Side-chain edits in a minibinder for a Thermonema CRISPR-associated protein

The target was a CRISPR-associated protein from Thermonema.

Target sequence: MSGQVYKKCLINLSNHPFEGWGEAQKQAAIREFGAVEDLPFPEIPPQWGIEEVNRLAEEMTQQIVERQPLALHLAGEFTFCYQLVKRLEAAGIRCVVATSRRMVQQLADNRKEVRFEFVRFRDYYSLK

Starting binder: VIDYNLYDYGYDEEEAERLEEEAQRFVAQYRGELTDAQLVAMLQQFMQAYYPDLDEEFYRQFLQ

Co-folded model of the target and the binder:
Amino acid sequence: MSGQVYKKCLINLSNHPFEGWGEAQKQAAIREFGAVEDLPFPEIPPQWGIEEVNRLAEEMTQQIVERQPLALHLAGEFTFCYQLVKRLEAAGIRCVVATSRRMVQQLADNRKEVRFEFVRFRDYYSLK
Amino acid sequence: VIDYNLYDYGYDEEEAERLEEEAQRFVAQYRGELTDAQLVAMLQQFMQAYYPDLDEEFYRQFLQ
Repeated sequence: MSGQVYKKCLINLSNHPFEGWGEAQKQAAIREFGAVEDLPFPEIPPQWGIEEVNRLAEEMTQQIVERQPLALHLAGEFTFCYQLVKRLEAAGIRCVVATSRRMVQQLADNRKEVRFEFVRFRDYYSLK
Repeated sequence: VIDYNLYDYGYDEEEAERLEEEAQRFVAQYRGELTDAQLVAMLQQFMQAYYPDLDEEFYRQFLQ
């Protein structure tokens, strides 16, 4: 059989490759989605108007829909991400983002330590 | 106009400035299309990947 085989996966479309994720986040992604595949976040030049942003979002939507992932982890330039989420959710592709909790621990001598702990993959807000 | 400094909460200053500028551009682009509540929700979703647990007041400053 030589056709494409769709596997259970999360596509990571962000500037933070899977290899660099914290262990809790990696394990949560594997448990929920089976595997993670990085997709490079495209360059969004600051001089682009919304027409260029929308064209790229349409092209990326087609590419992602063809791969039929379980979900897309998405973080990056906001005007593009909004357009992509809108299109992908309309196409039935789940979009998520990792969340963390800011933990403050009081130390001796009134010092504080700040840590960030992974919490979950949260669905993007659906506008439709 | 922005009175809330992400650097004071342990975030990288250069990245914080960039993300705040993106938030301002996002609001400027979509304000006529999205409600204030929707704008805040989307900003929270975009930024929590980098800066967790910022309160709603932080995001509302970009509506000013």

All structures were computer models, and all effects on binding were predicted from them rather than measured.

The first candidate was A41G/M47F, and in the prediction it looked like an improvement on the starting binder. Both edits lay in the binder's second helix. M47 had rested against the target's F78, and phenylalanine kept that contact, perhaps fitting better as one aromatic ring against another. Position 41 made no lasting contact as alanine or glycine. Although the binder's Y30 lost a hydrogen bond to the backbone of target T79, this candidate became the reference, the best design so far and the base for further edits.

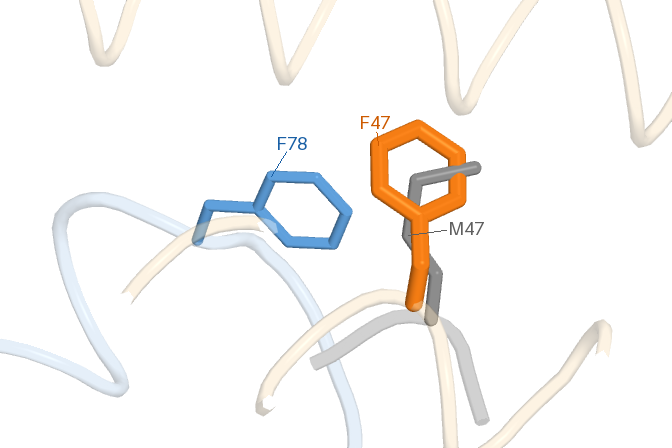
M47F beside target F78, with the old side chain in gray, the new one in orange and the target in blue. Only one of the repeated predictions is pictured each time, with dashes for its possible hydrogen bonds; a bond that most other predictions lack is treated as absent in the text.

The short version for Y9F/F26V: likely much worse binding. The binder's Y9, in a loop, had only grazed target R102 and V114, whereas its F26, in the first helix, had lain against target F78, T79 and Y82. The edited binder could not be placed reliably on the target. Trading that ring for a small, branched valine seemed the likelier cause, though the edits were not tested apart. The reference stood.

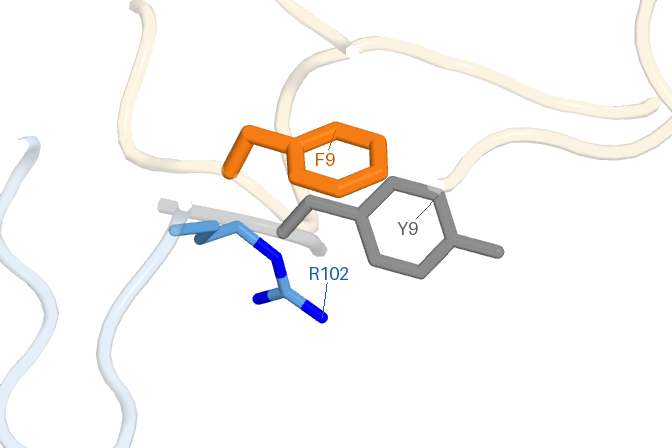
Y9F near target R102, with the candidate laid onto the reference's pose.

With Y11F/L34I introduced into the binder's loops, binding was predicted to weaken. Y11 had leaned on the target's R102 and F116, but phenylalanine found no steady partner, so the tyrosine hydroxyl may have helped position the ring. Isoleucine at 34 touched target Y82 just as leucine had. The binder's Y30 regained its hydrogen bond to the backbone of target T79, yet the candidate was set aside.

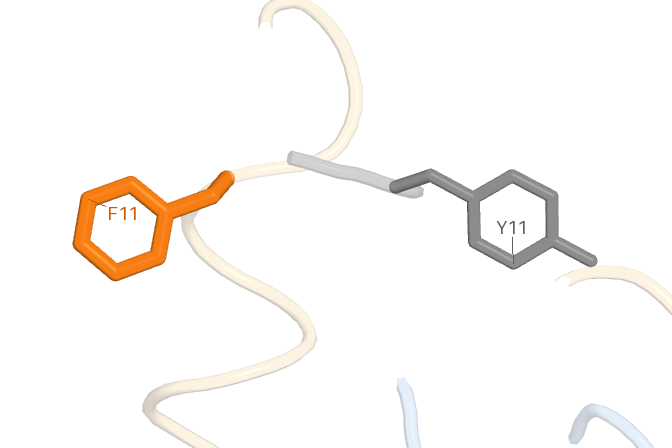
Y11F, with the reference laid onto the new pose and no target residue close enough to draw.

Under R25M/D53S, interaction with the target was predicted to be strongly disfavoured. In the first helix, R25 had brushed target P46 and T79, and methionine brushed E77 and T79. Loop position 53 went from no steady contact to a faint one with target R102. Losing a positive charge near the target's E77 may have mattered, but such light contacts did not explain so large a drop. Neither edit was kept.

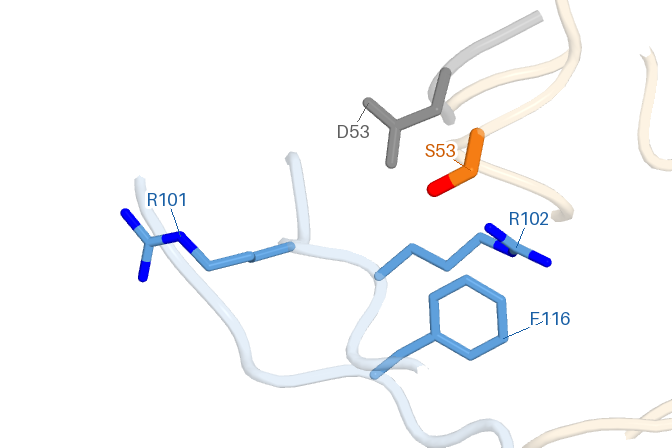
D53S with target R101, R102 and F116.

For E22D/F46V, the predicted affinity declined steeply. The binder's F46, in the second helix, had nestled among target F78, C81, Y82 and Y124, while its E22, in the first, lay against target E77 and F78. Both side chains became shorter, and no dependable bound arrangement emerged. Valine was probably too small for that largely aromatic patch, although the aspartate may have contributed. The reference was unchanged.

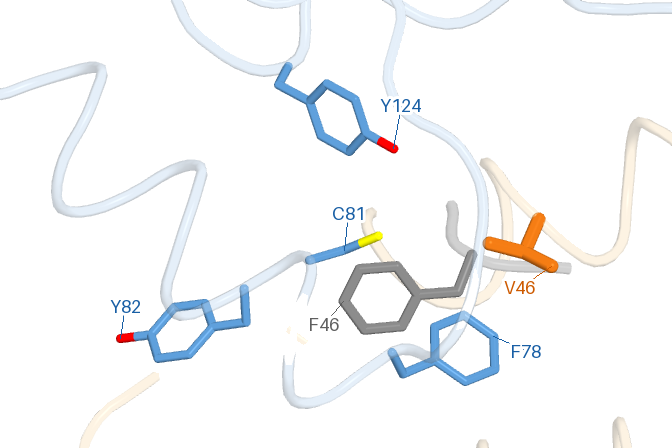
F46V with target F78, C81, Y82 and Y124.

According to the prediction, F26L/Q29D made the binder far worse at holding the target. These first-helix residues had covered adjoining surfaces, F26 on target F78, T79 and Y82, and Q29 on target I50. The new complex was too uncertain to read. Leucine is hydrophobic but lacks a flat ring, and aspartate would bring a charge beside a nonpolar isoleucine, so either could have been responsible. Both were dropped.

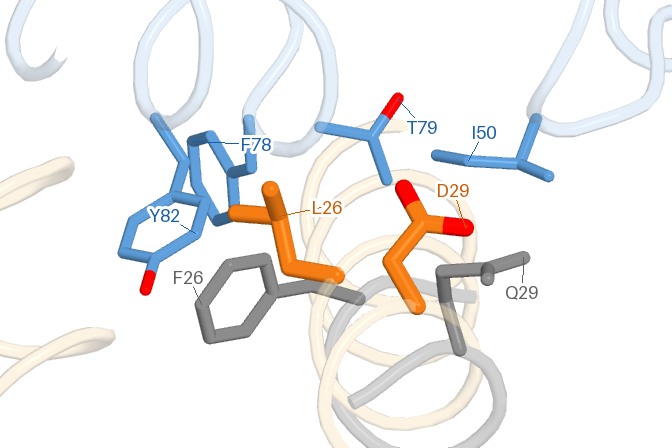
F26L/Q29D laid onto the reference's pose, with target I50, F78, T79 and Y82.

The A37E/Q45S candidate looked like a large improvement in predicted binding. In the second helix, E37 just reached target Y125, where alanine had made no steady contact. Serine at 45 gave up glutamine's packing against Y125 but kept the hydrogen bond to its backbone and the contact with target Y124.

Elsewhere, the binder's E22 gained a hydrogen bond to the backbone of target F78, its R25 formed a salt bridge with target E77, and its Q38 settled against target Y125, while its F26 left target F78 and T79. The smaller serine may have let the helices seat differently, though the credit belonged to the pair. This became the reference.

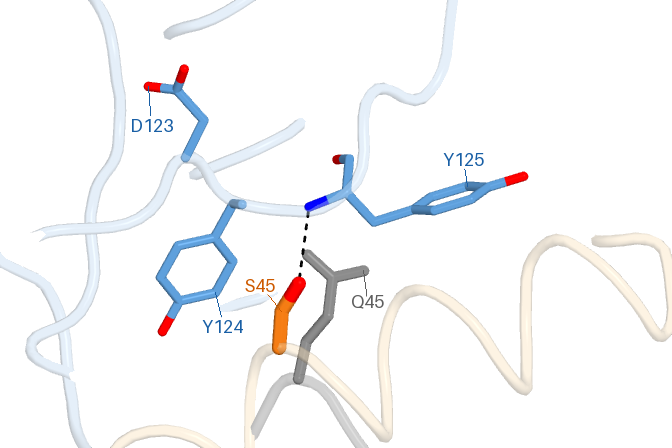
Q45S with target D123, Y124 and Y125.

The short version for E22R/E33K: far weaker predicted binding. Both edits reversed charges in the first helix. E22 had touched target E77 and F78 and hydrogen-bonded to the latter's backbone, while E33 had a hydrogen bond to target Y82 and a salt bridge with target K86. The candidate found no convincing placement. Arginine probably could not replace glutamate as a hydrogen-bond acceptor, and lysine would face a like charge. The reference stayed.

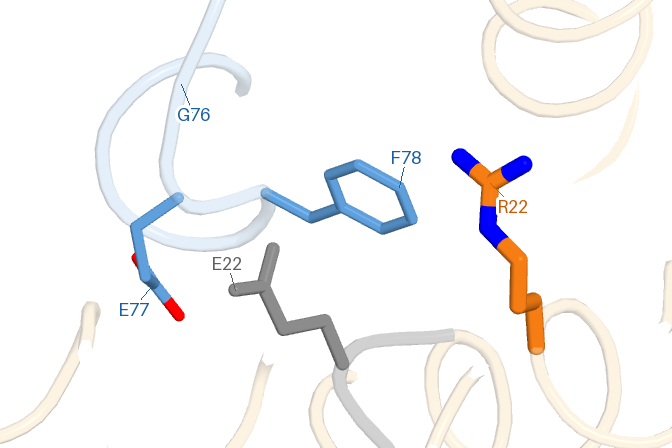
E22R laid onto the reference's pose, with target G76, E77 and F78.

Once R25K/L34F was introduced, binding was expected to weaken sharply. The binder's R25 had been paired with target E77, and its L34, in the loop between the helices, had touched target Y82. No trustworthy complex remained to inspect. Lysine keeps the charge but lacks arginine's reach and forked tip, and phenylalanine may have crowded Y82. Neither edit went forward.

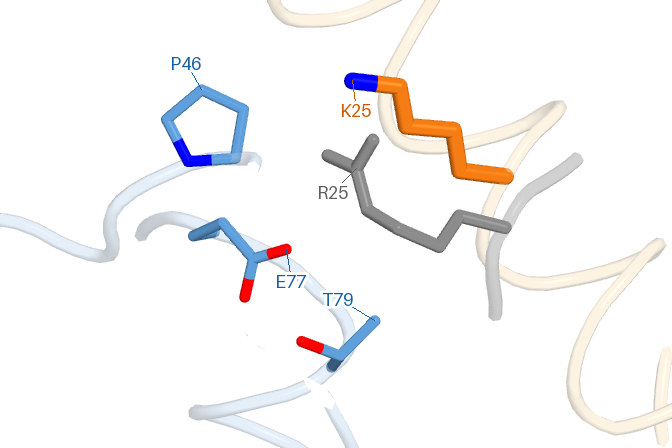
R25K with target P46, E77 and T79.

Under Q29R/L43E, the modelled interaction was heavily disfavoured. The binder's Q29 had by now only skimmed target I50 and T79, but its L43, in the second helix, sat against target F78. The candidate's position on the target was unresolved. Burying a carboxylate against a phenyl ring costs hydration without supplying a partner, which made L43E the stronger suspect. The pair was discarded.

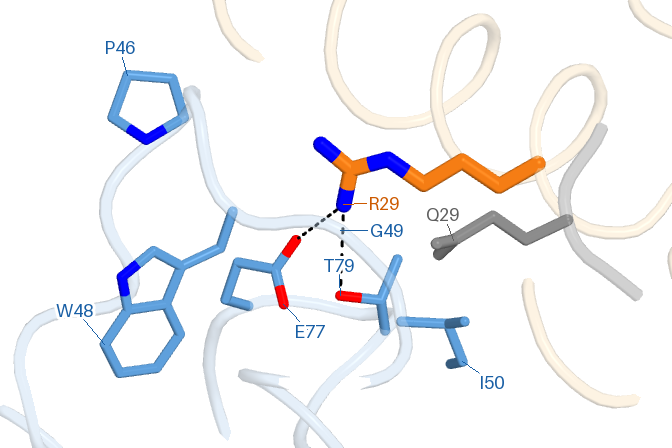
Q29R with target P46, W48, G49, I50, E77 and T79.

For L19A/F46N, the computed affinity fell a long way. L19, in the first helix, had touched target F78, and F46, in the second, had met that same ring along with target C81, Y82 and Y124. With a tiny alanine and a polar asparagine in their places, no reliable binding mode appeared. Stripping hydrophobic surface from around F78 was a plausible reason, and the reference was retained.

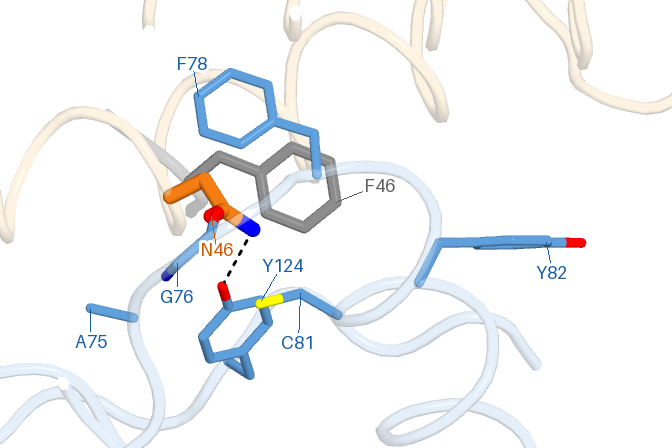
F46N with target A75, G76, F78, C81, Y82 and Y124.

According to the prediction, E37L/G41L left the binder worse at holding the target. Along the second helix, position 37 lost its light touch on target Y125, while leucine at 41 pressed against that tyrosine, which glycine had hardly reached. The binder's F26 also returned to target F78. The added packing brought no net benefit, and the contacts did not clearly explain why. These edits were left behind.

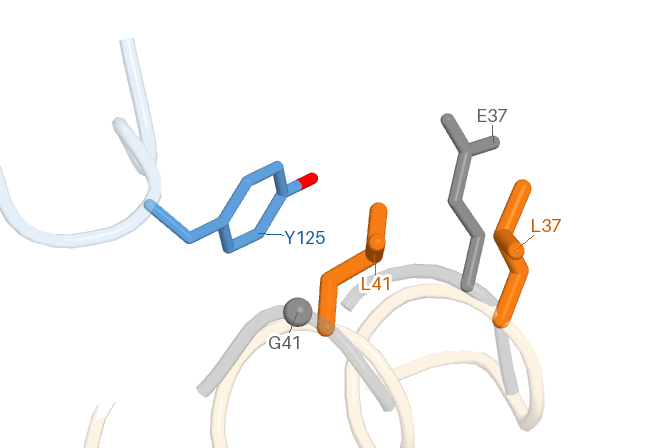
E37L/G41L beside target Y125.

The G10E/Q48E candidate looked like a step forward in predicted binding. In the second helix, position 48 still lay on target V97 and T99, but its hydrogen bond with target R122 became a salt bridge, a natural pairing for glutamate. Loop position 10 had no steady contact before or after. The binder's I2, D3 and P52 also gained contacts with target E117, A24 and R101, respectively. The charge pair may have helped, but its effect was not isolated. Both edits entered the reference.

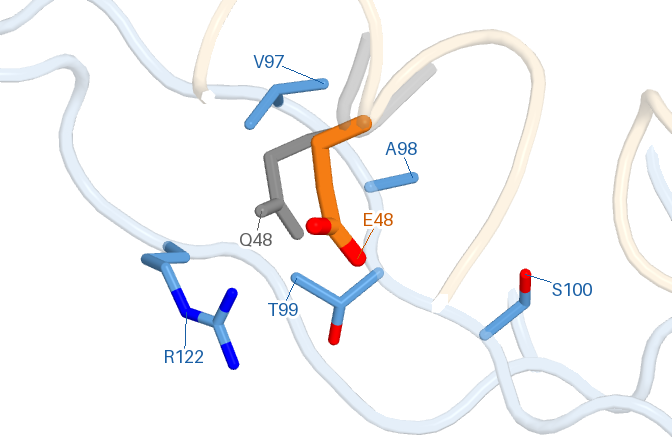
Q48E with target V97, A98, T99, S100 and R122.

The short version for L6F/F26Y: much poorer binding was expected. The binder's L6, in its opening loop, had rested on target H16 and W21, and its F26 on target Y82. Both side chains grew, and the binder could no longer be positioned with confidence. Since valine and leucine at 26 had also accompanied large losses, that site may have needed phenylalanine's particular shape, with little room for a hydroxyl. The reference held.

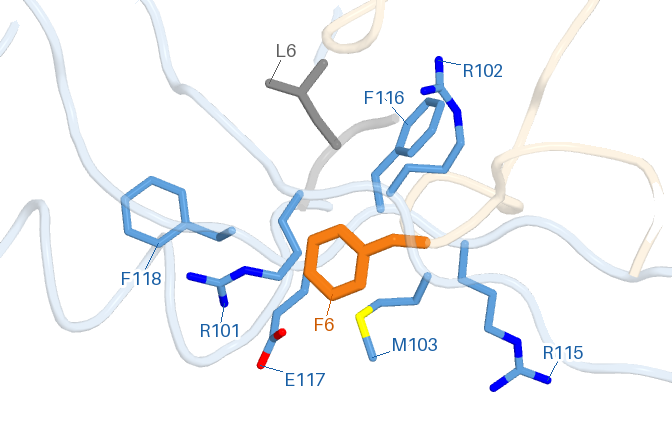
L6F laid onto the reference's pose, with target R101 to M103 and R115 to F118.

With N5T/F26A in the binder, predicted binding weakened greatly. N5, in the opening loop, had formed a backbone-to-backbone hydrogen bond with target F116 and lain against F116 and F118. The new model was too uncertain to show what survived. A branched threonine might have distorted that backbone pairing, while alanine at 26 removed the ring that had met target Y82. Neither edit was adopted.

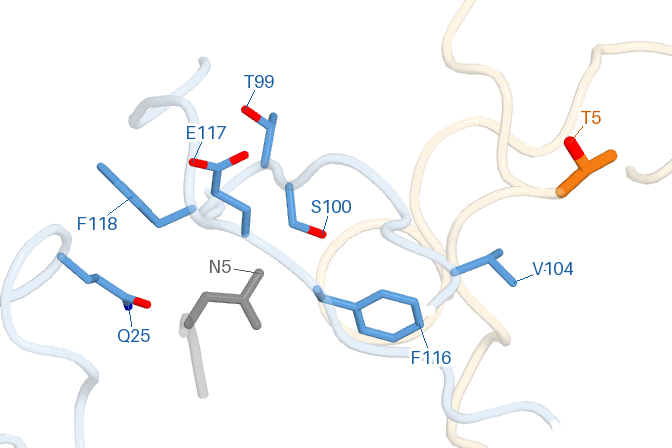
N5T laid onto the reference's pose, with nearby target residues including F116, E117 and F118.

Under E10L/E37R, the predicted interaction was essentially unaffected. Leucine at loop position 10 made a new, glancing contact with target R102, and arginine at 37 grazed target Y125 as glutamate had. The binder shifted, and its I2 and D3 left target E117 and A24. Tolerance of these edits suggested that neither position needed a negative charge. The reference kept both glutamates.

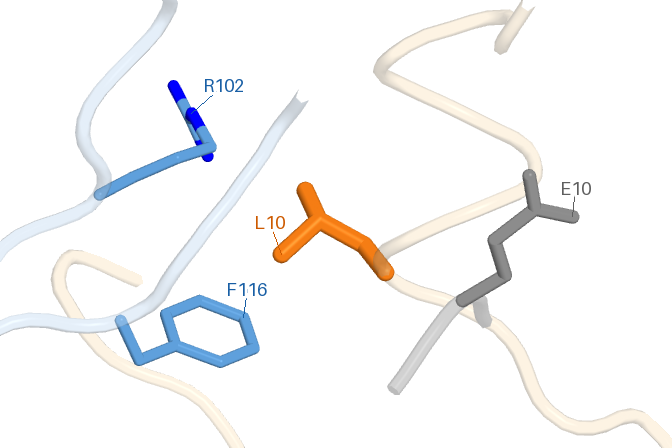
E10L with target R102 and F116, and the reference laid onto the new pose.

For L43F/A49M, the modelled affinity declined. In the second helix, phenylalanine at 43 stayed on target F78. A49 had lightly touched target A75, V97 and A98, whereas methionine lay against H16, H73 and A75. The binder moved: its F26 regained target F78 and T79 and its E48 hydrogen-bonded to the backbone of target S100, but its I2, D3 and A23 lost target E117, A24 and F78, respectively. The extra bulk may have forced a poorer overall fit, and the edits were not kept.

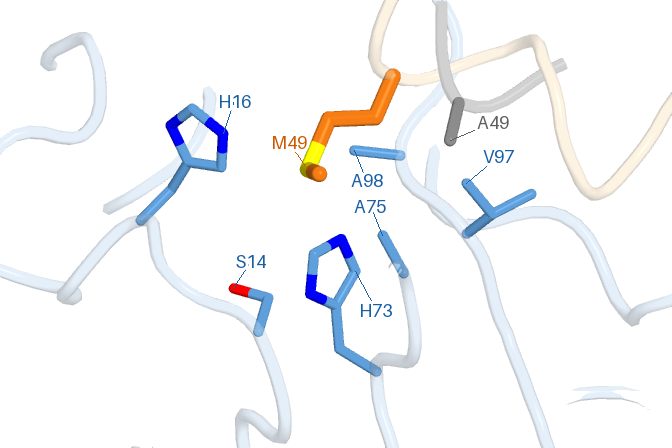
A49M with target S14, H16, H73, A75, V97 and A98.

According to the prediction, L6N/E48S made the binder no better or worse at holding the target. Asparagine at 6 let go of target H16 and W21. Serine at 48 kept target V97, lost T99 and replaced the salt bridge to R122 with a hydrogen bond. As the binder shifted, its I2, D3 and P52 left target E117, A24 and R101, but its Y50 and Y51 engaged target R102 and its P52 met target T99. Those gains may have offset the losses. The reference remained in place.

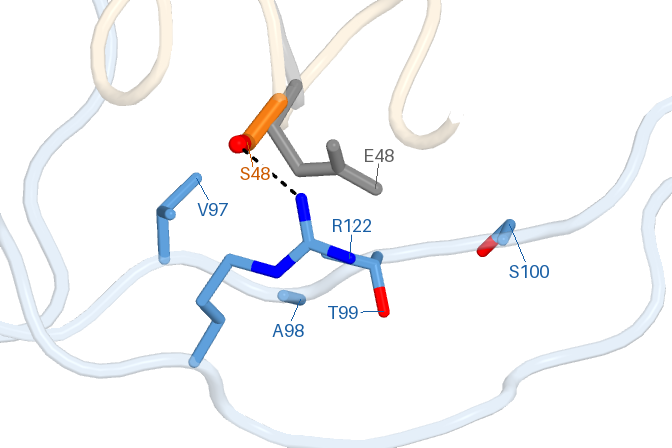
E48S with target V97, A98, T99, S100 and R122.

Honestly, E33D/Q38K looked like a wash in the prediction. At the end of the first helix, the shorter aspartate lost the hydrogen bond to target Y82 and the salt bridge with target K86. In the second, lysine at 38 kept target Y125 and reached target L127, hydrogen-bonding to its backbone. The binder's I2 slipped off target E117. The changes may have cancelled out, or each may have mattered little, and neither edit was carried forward.

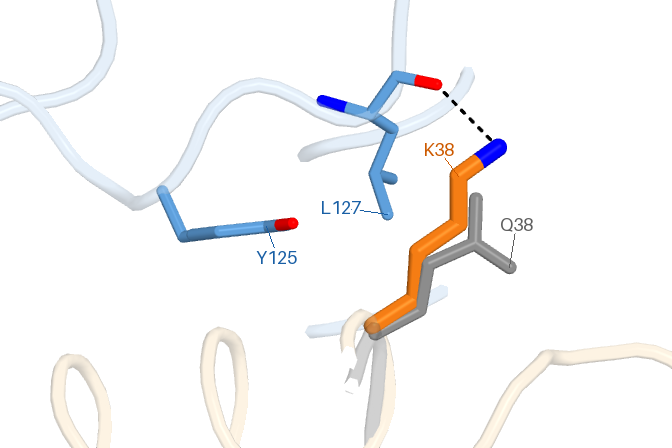
Q38K with target Y125 and L127.

The best design overall was therefore the reference carrying G10E/A37E/A41G/Q45S/M47F/Q48E. It was predicted to bind far better than the starting binder, and its interface was modelled with confidence.

Final binder: VIDYNLYDYEYDEEEAERLEEEAQRFVAQYRGELTDEQLVGMLQSFFEAYYPDLDEEFYRQFLQ

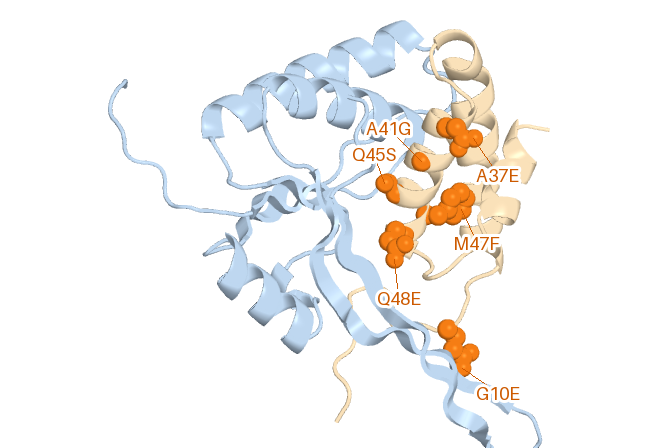
The whole final complex, with the target in pale blue, the binder in pale orange and the side chains that differ from the start as orange spheres.

Above all, the predictions favoured hydrophobic cover for the target's F78, Y82 and Y124. The binder supplied it through L19, A23, L43 and F47 around F78, through F26, Y30, L34 and M42 on Y82, and through F46 across the patch. Phenylalanine appeared especially suitable at binder positions 26 and 46, since every replacement came with a large predicted loss, though always alongside another edit.

Around that core, the favoured binder had glutamate at 22 for the backbone of target F78, arginine at 25 for target E77, a small serine at 45 for the backbone of target Y125, and a hydrogen-bond acceptor at 48 for target R122. Its opening loop paired with target F116 through the backbone of N5. Binder positions 10, 37 and 38 appeared more forgiving, and the salt bridges from 33 and 48 could each be lost in candidates that gained contacts elsewhere.

The predictions argued against shrinking the core residues or making them polar, reversing the charges at binder positions 22 and 33 together, and replacing its R25. They also cautioned against adding bulk at 41, 43 or 49, since those candidates gained some packing and still had weaker predicted binding.